F46, a phenylalanine on a helix of the target, is the most distinctive residue of this site: a broad aromatic face with V11, I42, L43 and A47 around it. The target is a bacterial protein containing an HPr domain, a fold best known from the phosphotransferase system of sugar uptake. Beside the greasy patch run loops of a different character, with the acidic pair D9 and D10 on one side and the stretch L48 to R52 on the other. Two arginines, R15 and R35, add positive charge.

The target sequence: MQQVFVKFDDVDQVRNFVNVVNTVEANFELGSGRRIVDPKSILGVFALDLARPQRLVCDSDDSSMLEKISPFLVREKVG

The binder was a nanobody, a single antibody domain that reads its target through three loops, CDR1 to CDR3, with some help from the framework. Its residues are numbered sequentially along the chain, not by an antibody scheme.

The starting binder: EVQLVESGGGLVQAGGSLRLSCVASGITISNRLMAWYRQPPGNERDWVATITPYGTSYADSVKGRFTVSRDNAKNTLYLQMNSLEPEDTATYYCWDHSYDIWGQGTLVTVSS

Computed backbone of the complex, before any changes:
């Protein structure tokens, strides 16, 4: 099980993220606080508080998942 | 310069209705992800509603009572608030996802 934080700069990034997640054979949860959605559904992602970074949980230990989502990883928190 | 300016807040009795407006300048609001948030006095900011080209979404606490919409000709985002409750008292902000920009907020006070 892997956990990372992601944030999207615009609607196009959300679409690209959903497309990437759909190429991965694993179960995902995306969210913050009480709201958890399936990131394979674009409407699900838009129901989140997108002003904040979102926690992505993946039930696979395959490290290639991290490479696929690297464009969306929160990097700006490290100053 | 991109600006969002909220208006329409005020004092209203429980059970009443208000419509909030968010007028945008420097951007065209069509086909954008925009949202309403609210901050109750002394509490954290809460997500209220989102509008995208794909549809609209609402927090559970407002679903069925609030409706987000936009008028592209007036470059204005709306929040129609019906069946207001004292728990809806907050400063309401509109937000644009791509620019990560907020309005100054408009205060809604719901009295019992």
């Amino acid at each position: 099980m892997q956990q990372v934080f992601v944030k999207f700069d615009d609607v196009d990034q959300v679409r690209n993220f959903v497309n990437v997640v759909n190429t991965v054979e694993a179960n995902f949860e995306l969210g913050s606080g009480r709201r958890i959605v399936d990131p394979k559904s674009i409407l699900g992602v838009f129901a989140l508080d997108l002003a904040r970074p979102q926690r992505l949980v993946c039930d696979s230990d395959d490290s290639s998942m991290l490479e696929k989502i690297s464009p969306f990883l929160v990097r700006e928190k490290v100053g | 310069e991109v600006q969002l300016v909220e208006s329409g807040g005020g004092l209203v009795q429980a059970g009443g209705s208000l419509r909030l407006s968010c007028v945008a300048s420097g951007i065209t609001i069509s086909n954008r992800l925009m949202a309403w948030y609210r901050q109750p006095p002394g509490n954290e900011r809460d997500w209220v509603a989102t509008i995208t080209p794909y549809g609209t979404s609402y927090a559970d606490s407002v679903k069925g009572r609030f409706t987000v919409s936009r008028d592209n000709a007036k470059n204005t985002l709306y929040l129609q608030m019906n069946s207001l409750e004292p728990e809806d008292t907050a400063t309401y902000y509109c937000w644009d996802h791509s620019y990560d920009i907020w309005g100054q907020g408009t205060l809604v006070t719901v009295s019992s």

In the starting model, the binder's L33 (CDR1), T52 and Y54 (both CDR2) met the target's F46, while S57 lay against A47. W95 in CDR3 covered L50 and A51, and H97 reached the loop from F8 to D10. From the framework, Y37 hydrogen-bonded to D49 and to the backbone of A51, W47 touched A47 and D49, W102 touched A51, and D60 formed a salt bridge with R35. Structures and outcomes alike were computed; every change in binding described here is a prediction, and none was measured.

The first variant carried the mutation S57L in CDR2. S57 was a small polar residue resting on the target's A47. Carrying S57L, the binder was predicted to form a weaker interaction with the target than the baseline did, so the starting design remained the baseline. Leucine 57 could not be placed with confidence, and the model therefore offered no contact to explain the loss.

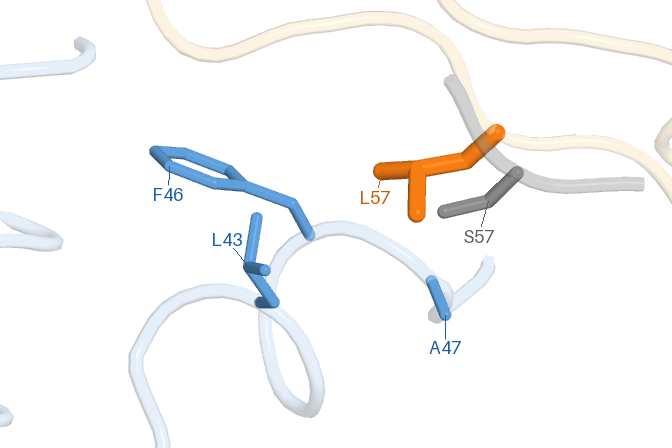
S57L in close-up, with the old side chain gray, the new one orange, and the target's L43, F46 and A47 blue. Here and below, any dashes link polar atoms that lie close in one sampled model; the text counts only contacts that most of the models share.

The next mutation, L33S, was in CDR1, where L33 lay against V11 and F46 of the target. Under this variant, interaction with the target was predicted to be disfavoured, and the baseline stood. Serine 33 had no reliable placement. A likely reason is that a short polar side chain offers little to a greasy patch.

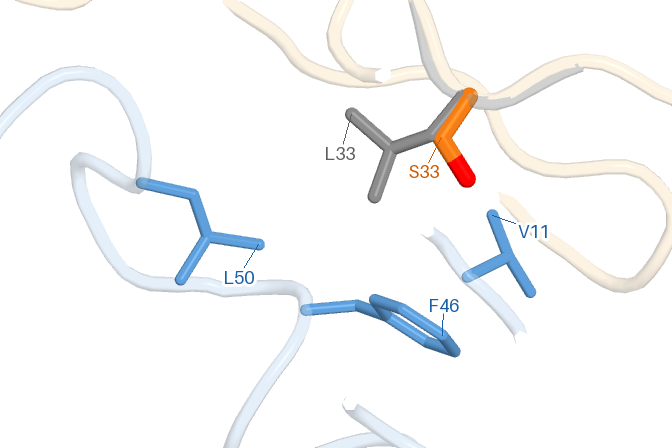
L33S laid onto the earlier design's pose, with the target's V11, F46 and L50.

W95Y exchanged one CDR3 aromatic for a smaller one carrying a hydroxyl. W95 had covered the target's L50 and A51. It seemed, by prediction, that the W95Y variant bound the target more strongly than the baseline, and it became the new baseline. Y95 kept only A51, but its neighbours shifted: H97 now touched L50 and gave up F8, L33 exchanged V11 for D10, and S57 hydrogen-bonded to the backbone of F46. Perhaps the smaller ring let the surrounding residues settle better.

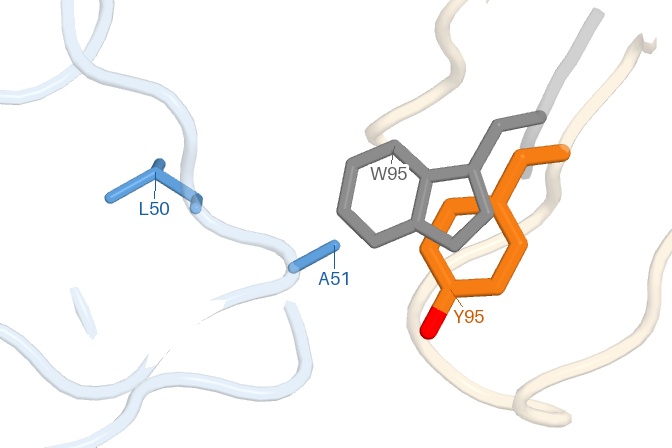
W95Y in close-up, with the target's L50 and A51.

Two mutations then came together, L33M in CDR1 and S98K in CDR3. L33 touched the target's D10 and F46; S98 hydrogen-bonded to the backbone of D9 through its side chain and paired with D9 backbone to backbone. For the variant L33M with S98K, predicted target affinity was much higher than the baseline's, and both mutations were carried forward. M33 kept its two contacts and added L50. K98 kept the backbone pairing and formed a salt bridge with D10, a natural match for an acidic loop. The pair was never separated, so neither mutation can claim the gain.

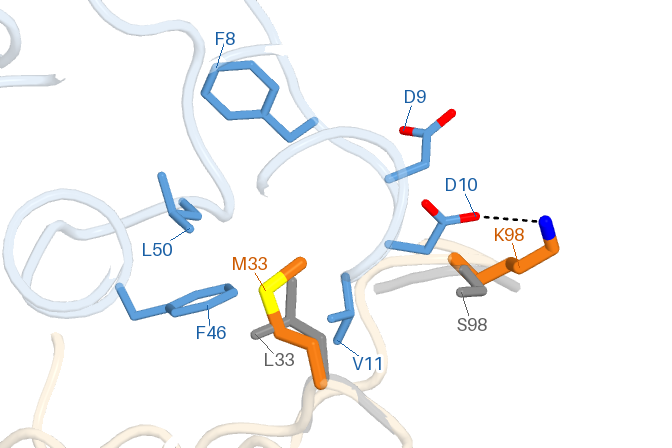
L33M and S98K in close-up, with the target's F8, D9, D10, V11, F46 and L50.

S57L was then tried again, on this altered background. S57 still rested on A47. Against the baseline, S57L was this time predicted to leave a better binder, and it was carried forward. L57 now had a clear position against both F46 and A47, as suits a greasy side chain on a greasy surface. The same mutation had been predicted to do harm in the starting design, so its value seemed to depend on the residues around it.

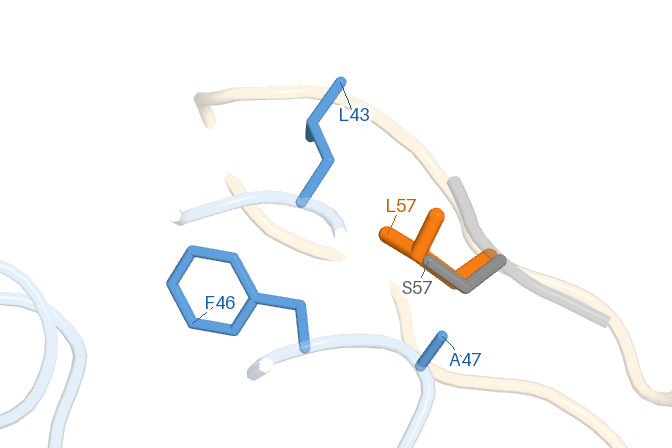
S57L on the newer background, with the target's L43, F46 and A47.

L57R tested a long, charged side chain at the same position, where L57 lay on F46 and A47. With L57R, the binder was predicted to hold the target more loosely, and the baseline kept its leucine. R57 touched L43 as well as F46 and A47, so reach was not the problem. More likely, a positive charge gained no partner among these nonpolar residues.

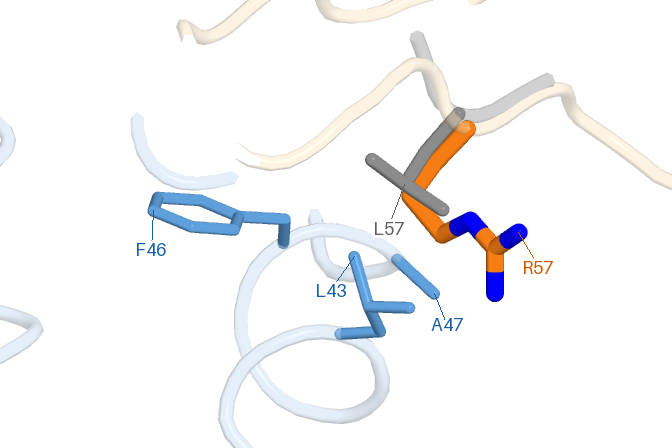
L57R in close-up, with the target's L43, F46 and A47.

In CDR3, H97N replaced a ring with a small amide. H97 was by now resting on the target's L50. Carrying H97N, the binder was predicted to interact about as strongly as the baseline, which was left unchanged. N97 hydrogen-bonded to the backbone of L50 instead, and one kind of contact may simply have paid for the other.

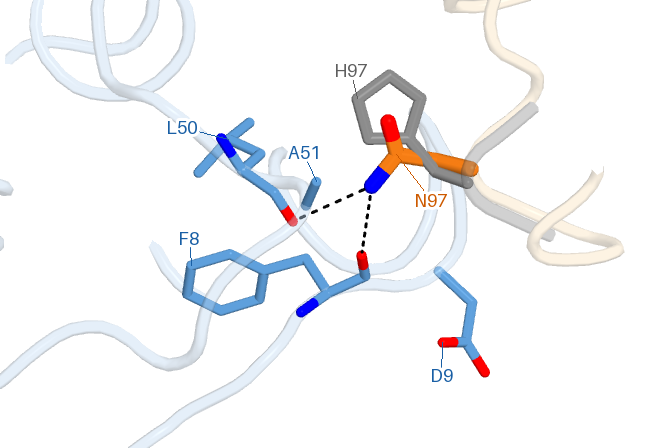
H97N in close-up, with the target's F8, D9, L50 and A51.

The next variant combined K98E with D100H, both in CDR3. K98 held its salt bridge to D10 and its backbone pairing with D9; D100 had no lasting contact with the target. Under K98E with D100H, interaction was predicted to be strongly disfavoured, and the baseline stood. E98 kept the backbone pairing but lost the salt bridge, while H100 gained a hydrogen bond to D9. A negative charge facing an acidic loop is the probable culprit, though the two mutations were not tested apart.

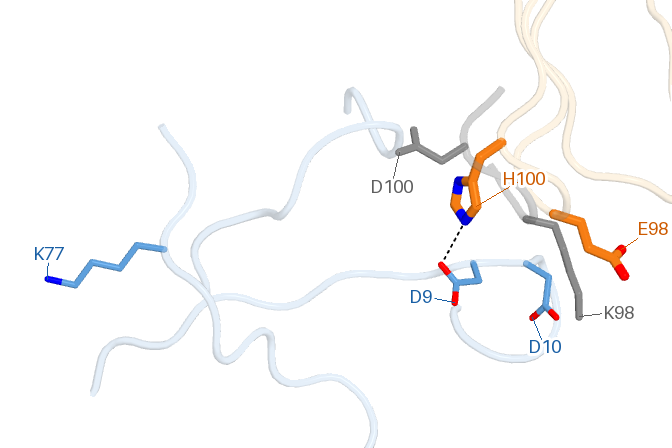
K98E and D100H in close-up, with the target's D9, D10 and K77.

Y54F removed a single hydroxyl from CDR2. Y54 lay across V11, I42 and F46 of the target and hydrogen-bonded to R15. It seemed that the Y54F variant would bind far less strongly than the baseline, which therefore kept its tyrosine. F54 still met V11 and F46, but the contact with I42 and the hydrogen bond to R15 were gone. Losing that polar link probably mattered, since phenylalanine has no hydroxyl with which to make it.

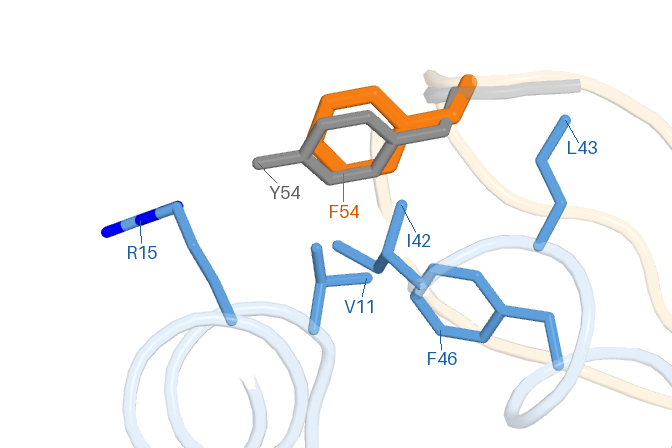
Y54F in close-up, with the target's V11, R15, I42, L43 and F46.

L57A and Y95L were made together, trimming CDR2 and removing an aromatic from CDR3. L57 covered F46 and A47; Y95 lay against A51. For this variant, predicted affinity was far lower than the baseline's, and neither mutation was kept. A57 held only A47, L95 made just a faint contact with A51, and W102 let go of A51 although H97 picked it up. Lost surface contact is a fair explanation, but its share at each position is unknown.

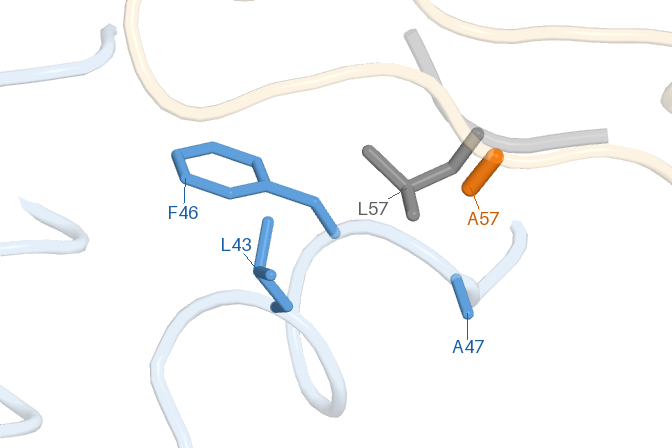
L57A in close-up, with the target's L43, F46 and A47.

T52L put a larger, greasier side chain in CDR2, where T52 already touched F46. Against the baseline, T52L was predicted to leave a much poorer binder, and threonine stayed. L52 still met F46, but M33 lost L50, and Y54 lost both V11 and I42. The added bulk may have pushed these neighbours out of place.

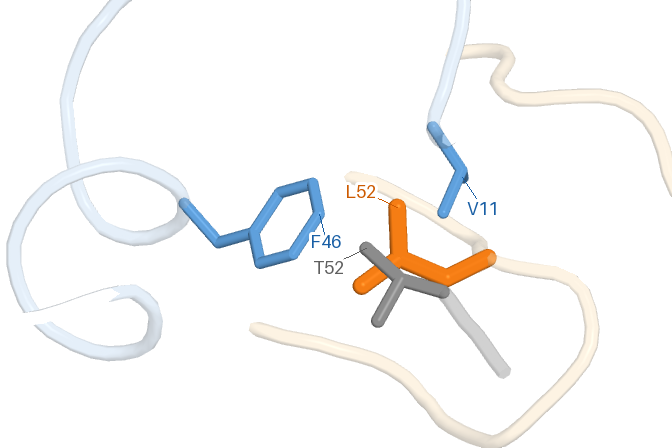
T52L in close-up, with the target's V11 and F46.

Y54N returned to the tyrosine that touched V11, I42 and F46 and hydrogen-bonded to R15. The variant was predicted to hold the target far more loosely, and the baseline was retained. N54 had no dependable position. Asparagine is polar but small and has no ring, so it probably could not replace the tyrosine's broad contact.

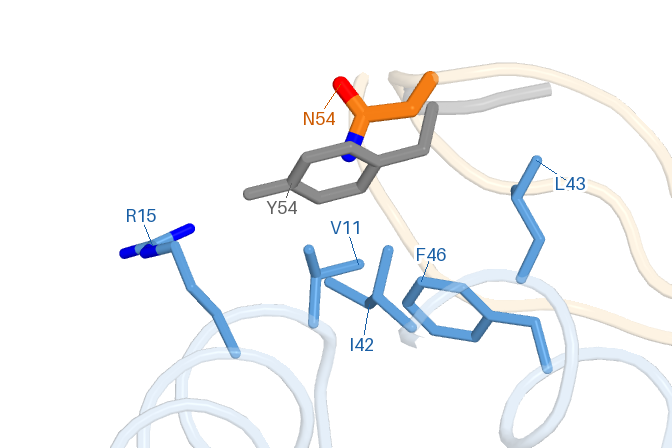
Y54N laid onto the earlier design's pose, with the target's V11, R15, I42, L43 and F46.

P53A altered the residue next door, where P53 touched the target's V11. Carrying P53A, the binder was predicted to interact much more weakly than the baseline, and proline was kept. A53 had no lasting contact. T52 moved onto V11 and Y95 hydrogen-bonded to K7, but Y54 lost I42 and F46, M33 lost L50, and the binder's R45 came near the target's R52, like charge to like. Proline is stiffer than alanine, so the loop may have lost its shape.

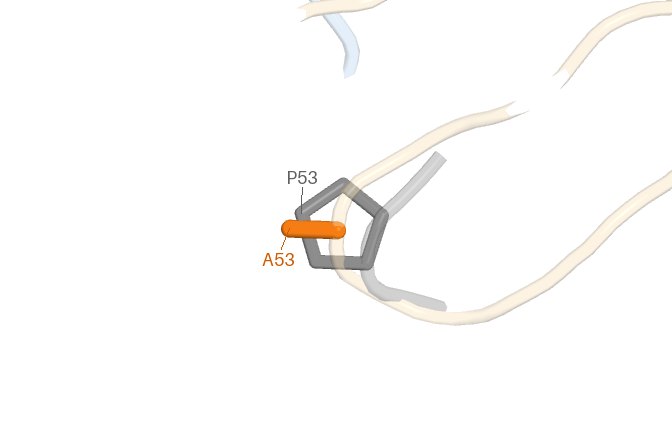
P53A, with the old binder laid onto the new pose; no target residue is close enough to be drawn.

Y95D and D100E arrived together in CDR3. Y95 rested on A51, and D100 had no lasting contact. Under this pair, interaction was predicted to be strongly disfavoured, and the baseline stood. Neither new side chain could be placed reliably. Aspartate brings a charge and no ring to A51, which may explain the loss, though D100E was not tested alone.

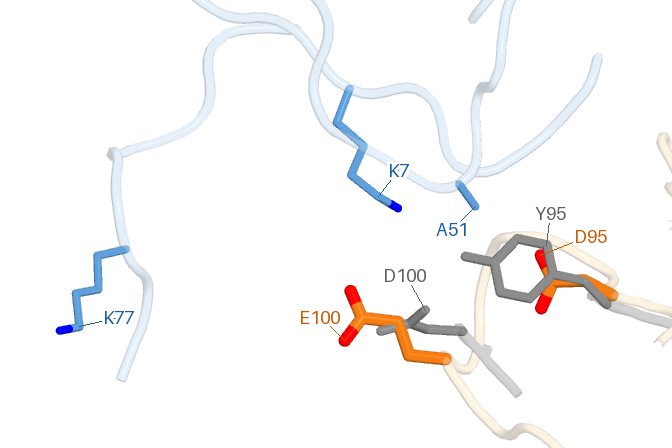
Y95D and D100E in close-up, with the target's K7, A51 and K77.

Y95W with K98E restored the original tryptophan while reversing the charge at 98. Y95 touched A51; K98 held D10 by its salt bridge and D9 through the backbone. It seemed that this variant would bind far less strongly than the baseline, and neither mutation was kept. Neither side chain had a trustworthy position. Glutamate near D9 and D10 would again be expected to repel, but the contribution of W95 cannot be separated.

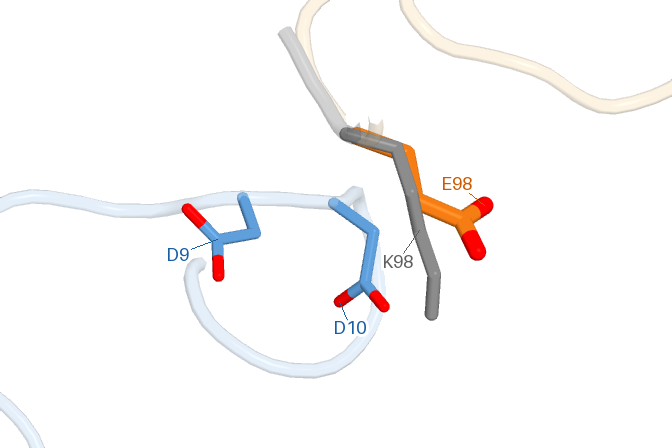
K98E laid onto the earlier design's pose, with the target's D9 and D10.

T50R placed a long, charged side chain in CDR2, where T50 only grazed F46. For T50R, predicted affinity was lower than the baseline's, and threonine remained. Yet R50 hydrogen-bonded to the backbone of F46 and L48 and also touched L50. These contacts do not explain the loss.

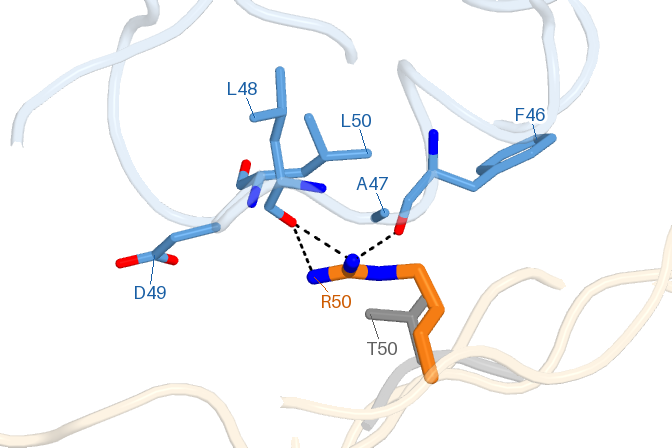
T50R in close-up, with the target's F46, A47, L48, D49 and L50.

Y54I gave the tyrosine's place, against V11, I42 and F46 and bonded to R15, to a branched, greasy side chain. Against the baseline, Y54I was predicted to leave a much poorer binder, and tyrosine stayed. I54 kept V11 and F46 but lost I42 and R15. M33 and T52 both gained V11, while K98 lost its salt bridge with D10. As with phenylalanine, a nonpolar side chain could not make the polar link to R15.

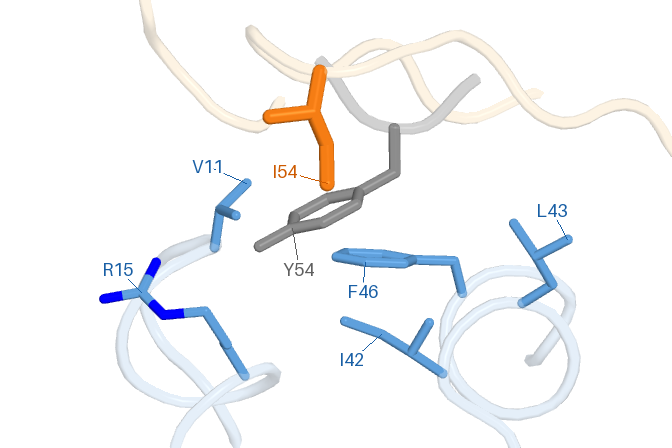
Y54I in close-up, with the target's V11, R15, I42, L43 and F46.

The best design overall was thus the one carrying L33M, S57L, W95Y and S98K, predicted to bind far more strongly than the start: EVQLVESGGGLVQAGGSLRLSCVASGITISNRMMAWYRQPPGNERDWVATITPYGTLYADSVKGRFTVSRDNAKNTLYLQMNSLEPEDTATYYCYDHKYDIWGQGTLVTVSS

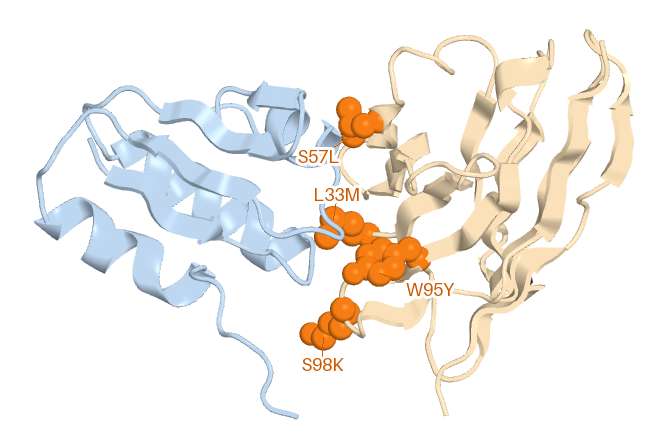
The whole final complex, with the target pale blue, the binder pale orange, and the side chains that differ from the start as orange spheres.

What this target wants, so far as the predictions show, is a greasy surface with a few well-placed polar links. Position 54 carried the clearest demand: tyrosine, which joins a ring over V11, I42 and F46 to a hydrogen bond with R15. Phenylalanine, isoleucine and asparagine were all predicted to be much worse. Beside it, the predictions favoured keeping P53 and the modest T52, and leaving T50 without a long charged side chain.

At position 57 leucine was favoured over serine and arginine, but only once the surroundings had changed. At 33 a nonpolar side chain was preferred to serine; methionine came with the lysine at 98, so its own worth is uncertain. That lysine suits the acidic D9 and D10, and glutamate there appeared only in variants predicted to be much worse, each with a second mutation. At 95 tyrosine was favoured over tryptophan in the starting background, while leucine and aspartate fared badly in company with other changes. Position 97 was tolerant, accepting histidine or asparagine. The framework contacts of Y37, W47, D60 and W102 were never mutated, so they are best kept but remain untested. Above all, the predictions warn against negative charge facing D9 and D10, against unpaired charge on the F46 patch, and against trading away the ring or the hydroxyl of Y54.